Engineer: The target is NADH dehydrogenase from unclassified Candidatus Aminicenantes, possibly a single domain of it.

Target sequence: MAGAEMDDLLREFSREQKDLTQILHKVQAEYGYIPAQAIRRVAEHLNTTENEVYGVLTFYKAYRLQPRGKHLVTVCQGTSCHIRGGAGVFDEMKKELGVEPGETTPDRMFSLETVNCLGCCAIGPTVVVNGTYYSHVSVEDVHSIIAEYRKRK

Starting minibinder: GKRRKLIIKLLEKYPSLVDYQLENIFKALKGFKITKKILKGMIKMEMQINFGEEFSDKEAEEIIKIILKRLGISSENFEKKLNEEKEKFLSQ

Modelled complex:
């Protein structure tokens, strides 16, 4: 974890504590998780404690404190998504990534998860990658969605 | 639950968490009209993705109030103004 990369990232943000969660989102986007040294550097930047930063991190599941796949892929498996073909999208995603929900690809590029989406059927089947939603996903779209992230490294 | 109430308080304490949720929802609904029903579903999905918690409809409505307050939008007939905010965001 290079200190210069963290310094460059922190330079984009004020030293005000209201920016804490914006900074944490950016750190995770760049690193795939929140390293312990990032917690320290963010606390220093905002003139607050590591405990304050850590406290926020323990409530927000989307923040990862351990290395996982660089990209978190979430497939909605709710009843509404099944009606719109979501079961096929989920099966294709497992084939594309070669892992089950809760697992991470061997190259540590992707982690797969599911959610029980109870109300967004109007835009389903839905796939979410690092907070970016893909709507009306077909089985044919799965490969291209994942290929986009493989190029990003 | 107690944890979901703490999450709601966290959203009130850190406006950028609200902004993040709202931006994700606006991007996801590009080309769609936001209704209260759709918004509740998107909020419940965001809460499960970001916090691992399954929020009820009532709890999701509490979050809607926080979002509307953040945007300065009245709780009554908010759909029109919320869609206008979405289009503003997407045009950036």
């Amino acid at each position: 974890m290079a200190g210069a990369e963290m310094d460059d990232l922190l330079r984009e943000f004020s030293r005000e504590q209201k920016d804490l969660t914006q900074i944490l989102h950016k750190v995770q986007a760049e690193y795939g998780y929140i390293p312990a040294q990032a917690i320290r550097r963010v606390a220093e930047h905002l003139n607050t404690t590591e405990n304050e930063v850590y406290g926020v991190l323990t409530f927000y599941k989307a923040y990862r404190l351990q290395p996982r796949g660089k990209h978190l892929v979430t497939v909605c498996q709710g009843t509404s998504c099944h009606i719109r073909g979501g079961a096929g999208v989920f099966d294709e995603m497992k084939k594309e990534l070669g892992v089950e929900p809760g697992e991470t690809t061997p190259d540590r590029m992707f982690s797969l998860e599911t959610v029980n989406c109870l109300g967004c059927c109007a835009i389903g089947p839905t796939v979410v990658v690092n907070g970016t939603y893909y709507s009306h996903v077909s089985v044919e779209d799965v490969h291209s969605i994942i290929a986009e992230y493989r190029k990003r490294k | 639950g107690k944890r979901r109430k703490l999450i709601i308080k966290l959203l009130e304490k850190y406006p950028s968490l609200v902004d993040y949720q709202l931006e994700n929802i606006f991007k996801a609904l590009k080309g769609f009209k936001i209704t209260k029903k759709i918004l509740k579903g998107m909020i419940k999905m965001e809460m499960q993705i970001n916090f691992g918690e399954e929020f009820s409809d009532k709890e999701a409505e509490e979050i809607i109030k926080i979002i509307l307050k953040r945007l300065g939008i009245s709780s009554e007939n908010f759909e029109k103004k919320l869609n206008e905010e979405k289009e503003k965001f997407l045009s950036q």

Analyst: All structures and binding changes here are computed predictions, not experimental observations.

Engineer: Take K13R/M45L/Q48N. The binder's Lys13 forms a salt bridge with target Glu52, Met45 rests against Val115, Cys117, Thr126 and Tyr133, and Gln48 hydrogen-bonds to the Asn116 backbone.

Analyst: This variant is a poorer predicted binder, with no reliable placement on the target. Leucine and asparagine may lack the necessary reach, but their effects cannot be separated.

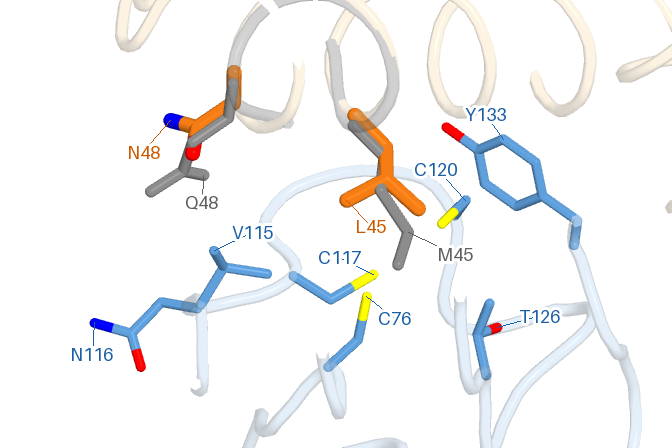
M45L/Q48N near target Val115, Asn116 and Tyr133, with old side chains gray, new ones orange and target residues blue. Dashes in these pictures mark polar contacts in a single prediction; the description keeps to bonds found in a majority of the models.

Engineer: What about R3V/A28W? Binder Arg3 hydrogen-bonds to the backbone of target Phe59, and Ala28 lies against Tyr133.

Analyst: Predicted binding is weaker, and the arrangement is uncertain. Valine cannot make arginine's side-chain hydrogen bond, and tryptophan may crowd a spot that fits alanine.

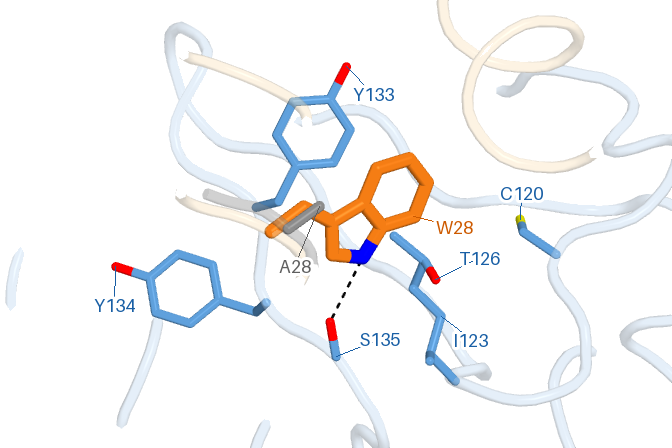
A28W beside target Ile123, Tyr133 and Ser135.

Engineer: And F32Q/E46N? Phe32, in a binder loop, touches target Ile123 and His136, while Glu46 hydrogen-bonds to Tyr133.

Analyst: The predicted effect is negative. Without a dependable model of the complex, I cannot tell which substitution is responsible.

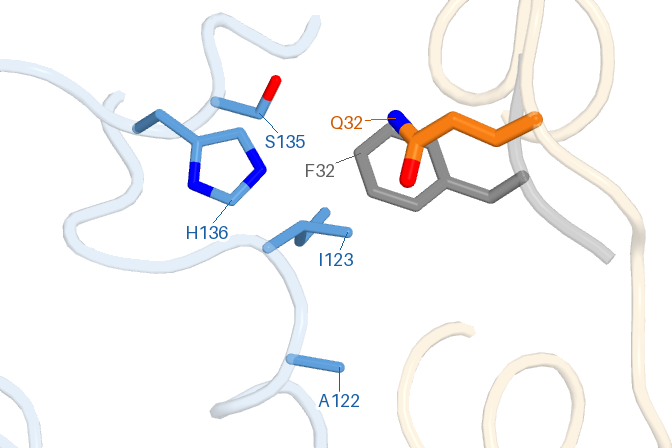
F32Q near target Ile123 and His136.

Engineer: Consider L10N/Y14M/M45L. Binder Leu10 grazes target Val56 and Phe59. Tyr14 contacts Leu20, Thr21 and Val56 and hydrogen-bonds to Glu52, while Met45 sits by Cys117 and Tyr133.

Analyst: It is predicted to bind worse and has no clear docking position. Losing tyrosine's ring and hydroxyl could matter, as could the recurring M45L.

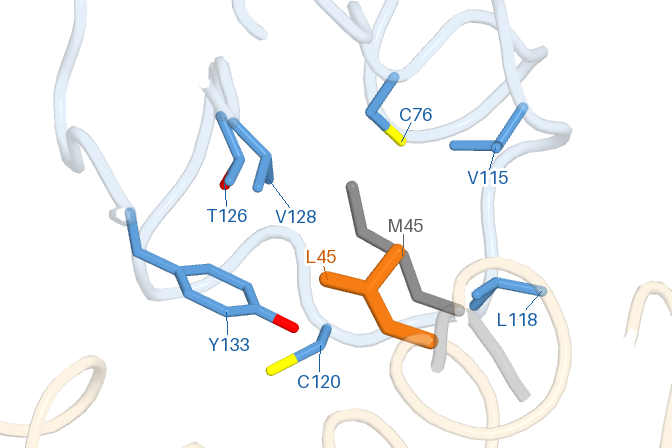
M45L among target Cys76, Val115, Thr126 and Tyr133.

Engineer: How does L10Y/A28M/F32I fare? These binder positions border target Phe59, Tyr133 and Ile123, respectively.

Analyst: Predicted binding is weaker, with no trustworthy geometry. Enlarging Ala28 is again a suspect, though not an isolated one.

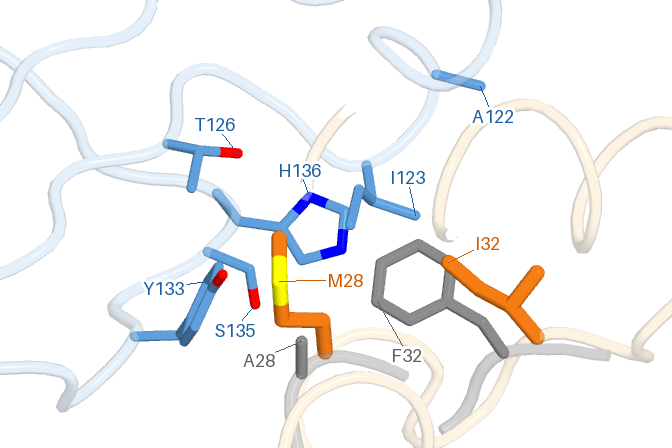
A28M/F32I near target Ile123, Tyr133 and His136.

Engineer: What happens with K44R/N50R? Binder Lys44 brushes target Leu118. Asn50 touches Tyr60 and forms backbone-to-backbone hydrogen bonds with Lys61 and Ala62.

Analyst: Predicted binding is essentially unchanged, so the starting design remains the template. Arg44 lies against target Leu118 and hydrogen-bonds to its backbone, while Arg50 keeps only the Ala62 link. Gains and losses may cancel.

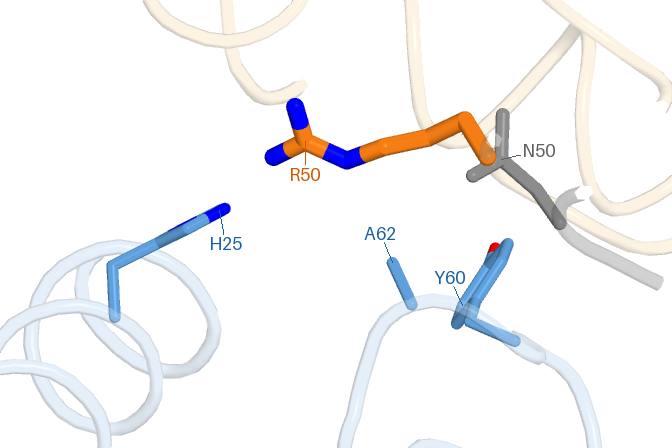
N50R near target Tyr60 and Ala62.

Engineer: Take Y14N/G41H/Q48F. Binder Tyr14 covers target Leu20, Thr21 and Val56, Gly41 skims Gly119 and Cys120, and Gln48 bonds to the Asn116 backbone.

Analyst: This is a poorer predicted binder whose placement is unresolved. Asparagine offers less nonpolar surface, histidine needs more room than glycine, and phenylalanine lacks glutamine's amide. Any of these could contribute.

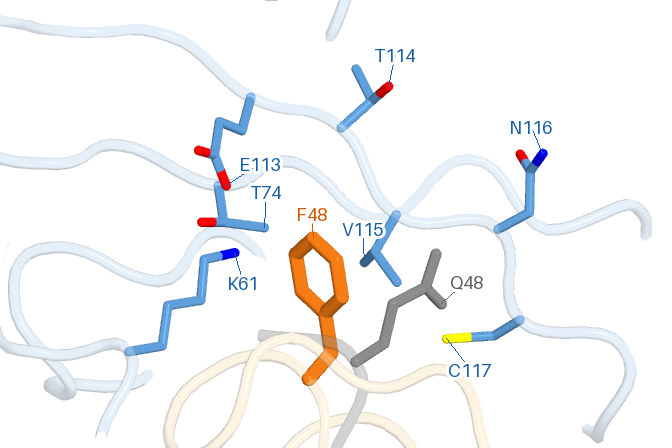
Q48F near target Val115, Asn116 and Cys117.

Engineer: And N24Y/F32Y? Binder Asn24 lightly touches target Gly131 and Tyr133, and Phe32 meets Ile123 and His136.

Analyst: The variant is predicted to bind worse. No convincing complex emerges, so contacts offer no explanation.

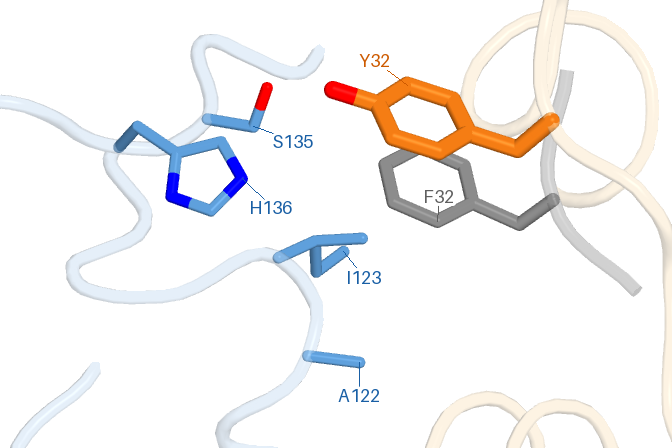
F32Y beside target Ile123 and His136.

Engineer: What about L17E/F32W/K86R? Binder Leu17 rests on target Thr21 and Tyr60, Phe32 on Ile123 and His136, and Lys86 has no consistent partner.

Analyst: Predicted binding is stronger, and this becomes the template. Glu17 hydrogen-bonds to target Thr21, His25 and Tyr60, which suggests that a carboxylate suits their polar groups better than leucine does. Trp32 adds contact with Ala122, while Arg86 still has no steady partner. The credit cannot be divided yet.

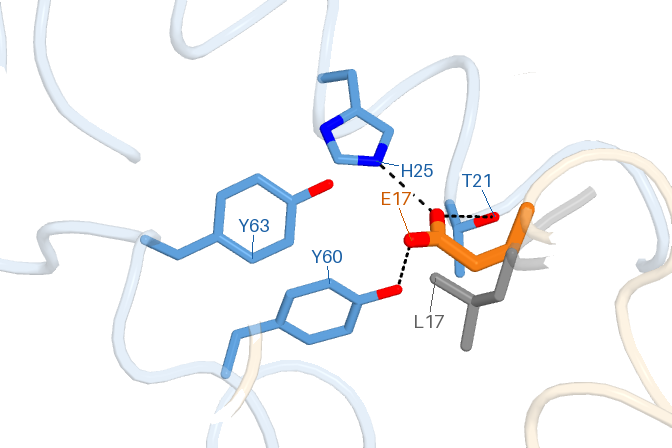
L17E among target Thr21, His25 and Tyr60.

Engineer: Then W32E alone? The template's Trp32 spans target Ala122, Ile123 and His136.

Analyst: The predicted effect is neutral, so Trp32 stays. Glu32 gives up target Ala122 and Ile123 but hydrogen-bonds to His136, and binder Ala28 gains a backbone hydrogen bond to Ser135. Polar contacts may compensate, so a ring seems dispensable here.

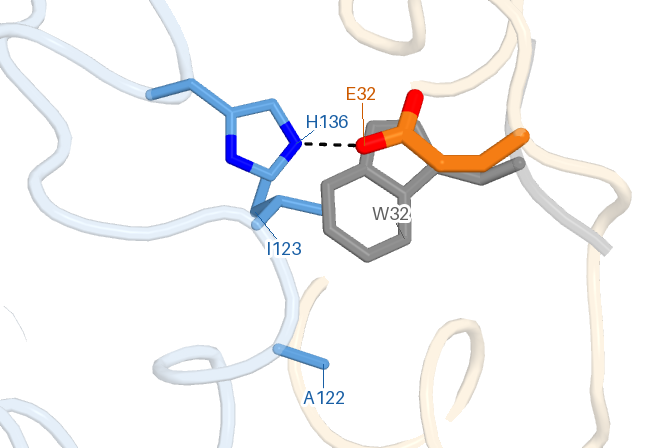
W32E near target Ala122, Ile123 and His136.

Engineer: Consider L10H/E46I. Binder Leu10 now leans on target Phe59, and Glu46 touches and hydrogen-bonds to Tyr133.

Analyst: This is a far better predicted binder, and both substitutions join the template. His10 contacts target Phe59 and Tyr60 and hydrogen-bonds to the latter. Ile46 loses the hydrogen bond but stays against Tyr133. Binder Asn24 also gains a bond to the Gly131 backbone, and Ala28 and Trp32 to Ser135. Histidine plausibly suits the aromatic pair, and isoleucine may spare the cost of burying a charge, but neither is tested alone.

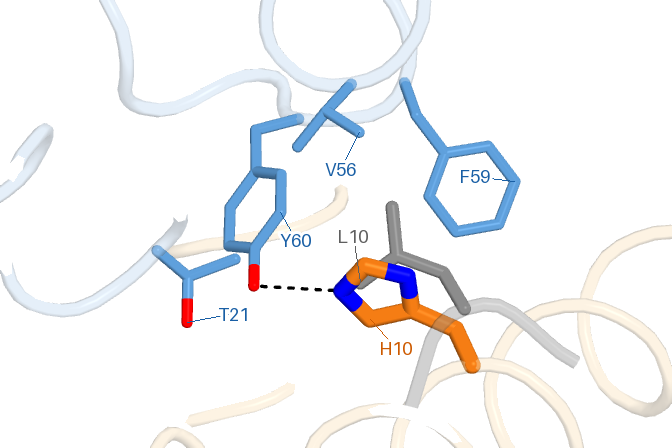
L10H beside target Phe59 and Tyr60.

Engineer: How about R3V/N24H/F51V? Binder Arg3 and Asn24 hydrogen-bond to the backbones of target Phe59 and Gly131, respectively, and Phe51 lies against Phe59 and Tyr60.

Analyst: Predicted binding is much weaker, with no reliable docking. The valines may strip support from the target's aromatic pair, although His24 could share the blame.

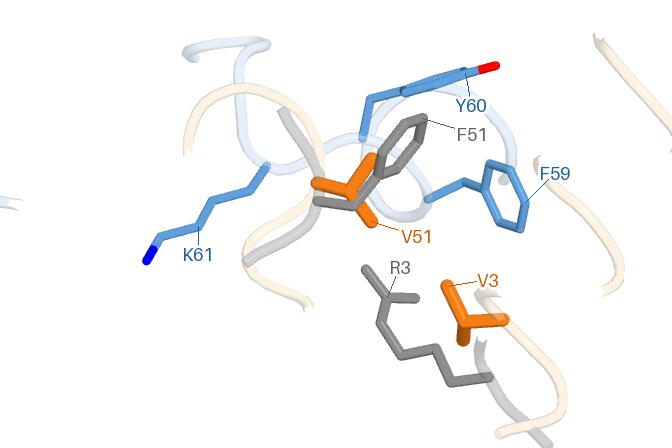
R3V/F51V around target Phe59 and Tyr60.

Engineer: And I49Y? Ile49, on the binder's third helix, currently touches target Val115.

Analyst: It is predicted to bind better and becomes the template. Tyr49 reaches target Ala62, Thr74, Val128, Gly131 and Tyr133, while binder Met45 picks up Val115. Trp32 loses Ile123 and Ser135, yet this single substitution still helps, probably because the ring fills space that isoleucine leaves empty.

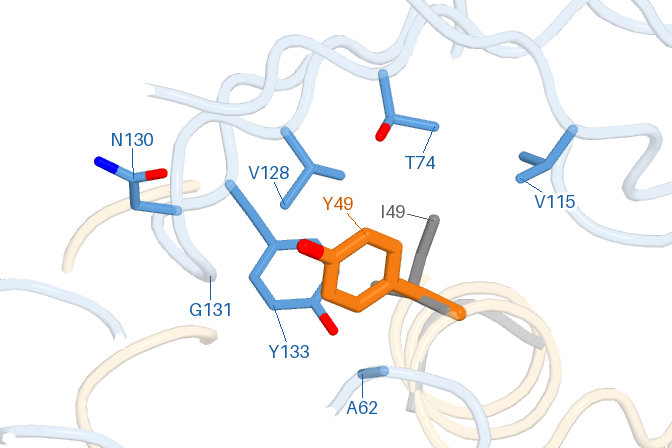
I49Y among target Ala62, Thr74, Val128 and Tyr133.

Engineer: Take E17D/L29F/K44L. Binder Glu17 bonds to target Thr21, His25 and Tyr60, Leu29 grazes Ile123, Ser135 and His136, and Lys44 touches Gly119.

Analyst: The predicted effect is strongly negative, and the binder's position is uncertain. Aspartate keeps the charge but may be too short for glutamate's hydrogen bonds. The other substitutions remain suspects too.

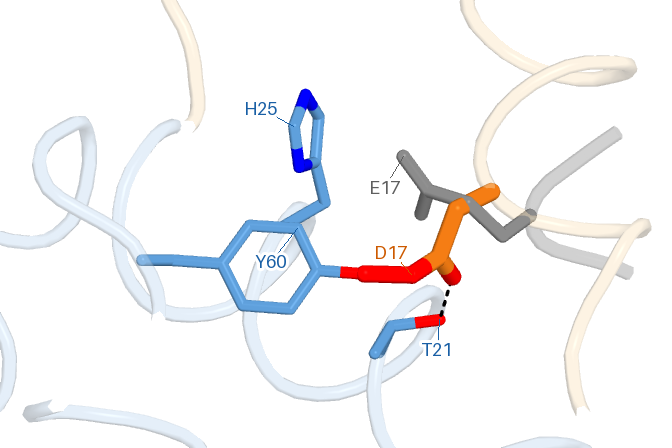
E17D near target Thr21, His25 and Tyr60.

Engineer: What about A28E/K44L/F51A? Binder Ala28 touches target Tyr133 and bonds through its backbone to Ser135, Lys44 meets Gly119, and Phe51 contacts Phe59 and Tyr60.

Analyst: This is a much poorer predicted binder, without a credible bound structure. Enlarging Ala28, shrinking Phe51 and introducing Leu44 each recur in unfavorable variants, though always alongside other substitutions.

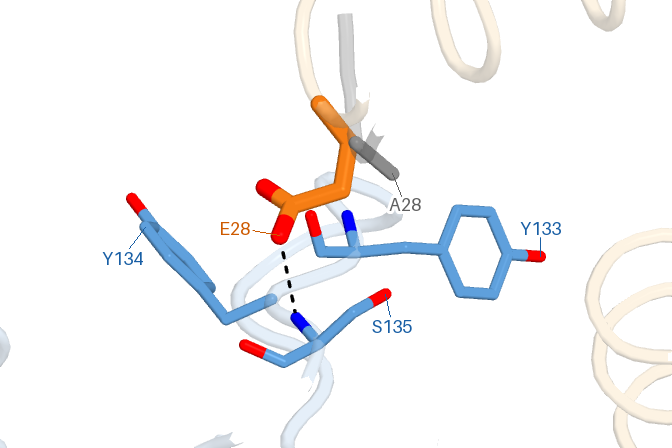
A28E beside target Tyr133 and Ser135.

Engineer: And I38T/E54D? Binder Ile38 only brushes target Ala122 and Ile123, as Glu54 does Leu118.

Analyst: Predicted binding is stronger, so both are kept. Thr38 settles against target Ile123, which binder Met45 no longer touches, and Asp54 makes faint contact with Asn116. These small shifts do not clearly explain the gain.

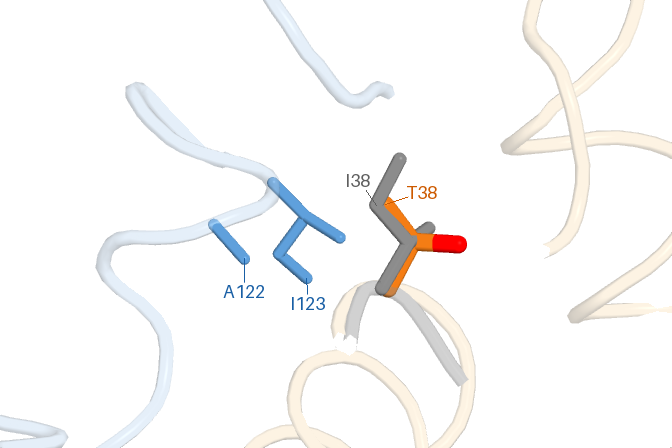
I38T near target Ala122 and Ile123.

Engineer: Which design is best overall?

Analyst: That one, carrying L10H/L17E/F32W/I38T/E46I/I49Y/E54D/K86R. It is predicted to bind far better than the starting design, with a confidently modelled interface.

Final sequence: GKRRKLIIKHLEKYPSEVDYQLENIFKALKGWKITKKTLKGMIKMIMQYNFGEDFSDKEAEEIIKIILKRLGISSENFEKKLNEEREKFLSQ

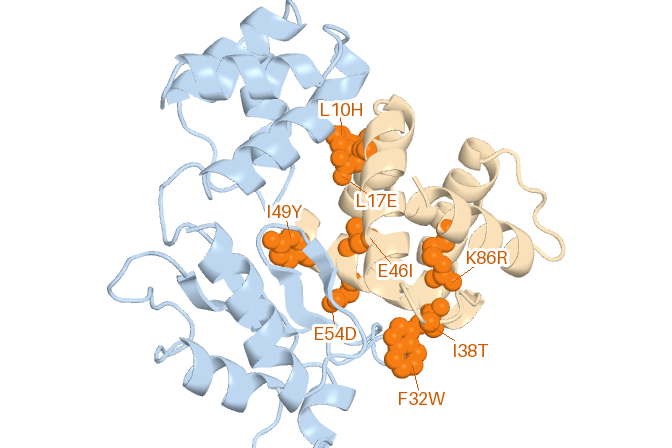
The final complex, with the target pale blue, the binder pale orange and side chains that differ from the start as orange spheres.

Engineer: What does this target want from a binder?

Analyst: The predictions favor covering two regions. Around target Phe59 and Tyr60, they favor rings at binder His10 and Phe51, with Glu17 long enough to hydrogen-bond to Thr21, His25 and Tyr60, and Tyr14 covering Leu20 and Val56. Around target Tyr133, they favor nonpolar Met42, Met45 and Ile46 on the binder, a small Ala28, and a large aromatic Tyr49, the only gain traced to one substitution. Binder Arg3, Gln48 and Asn50 add hydrogen bonds to the target's backbone, while position 32 accepts tryptophan or glutamate.

The predictions argue against enlarging binder Ala28, shrinking Phe51 or Glu17, replacing Arg3, Tyr14 or Gln48, and putting leucine at 44 or 45. Those cautions are tentative, since each comes from combined substitutions.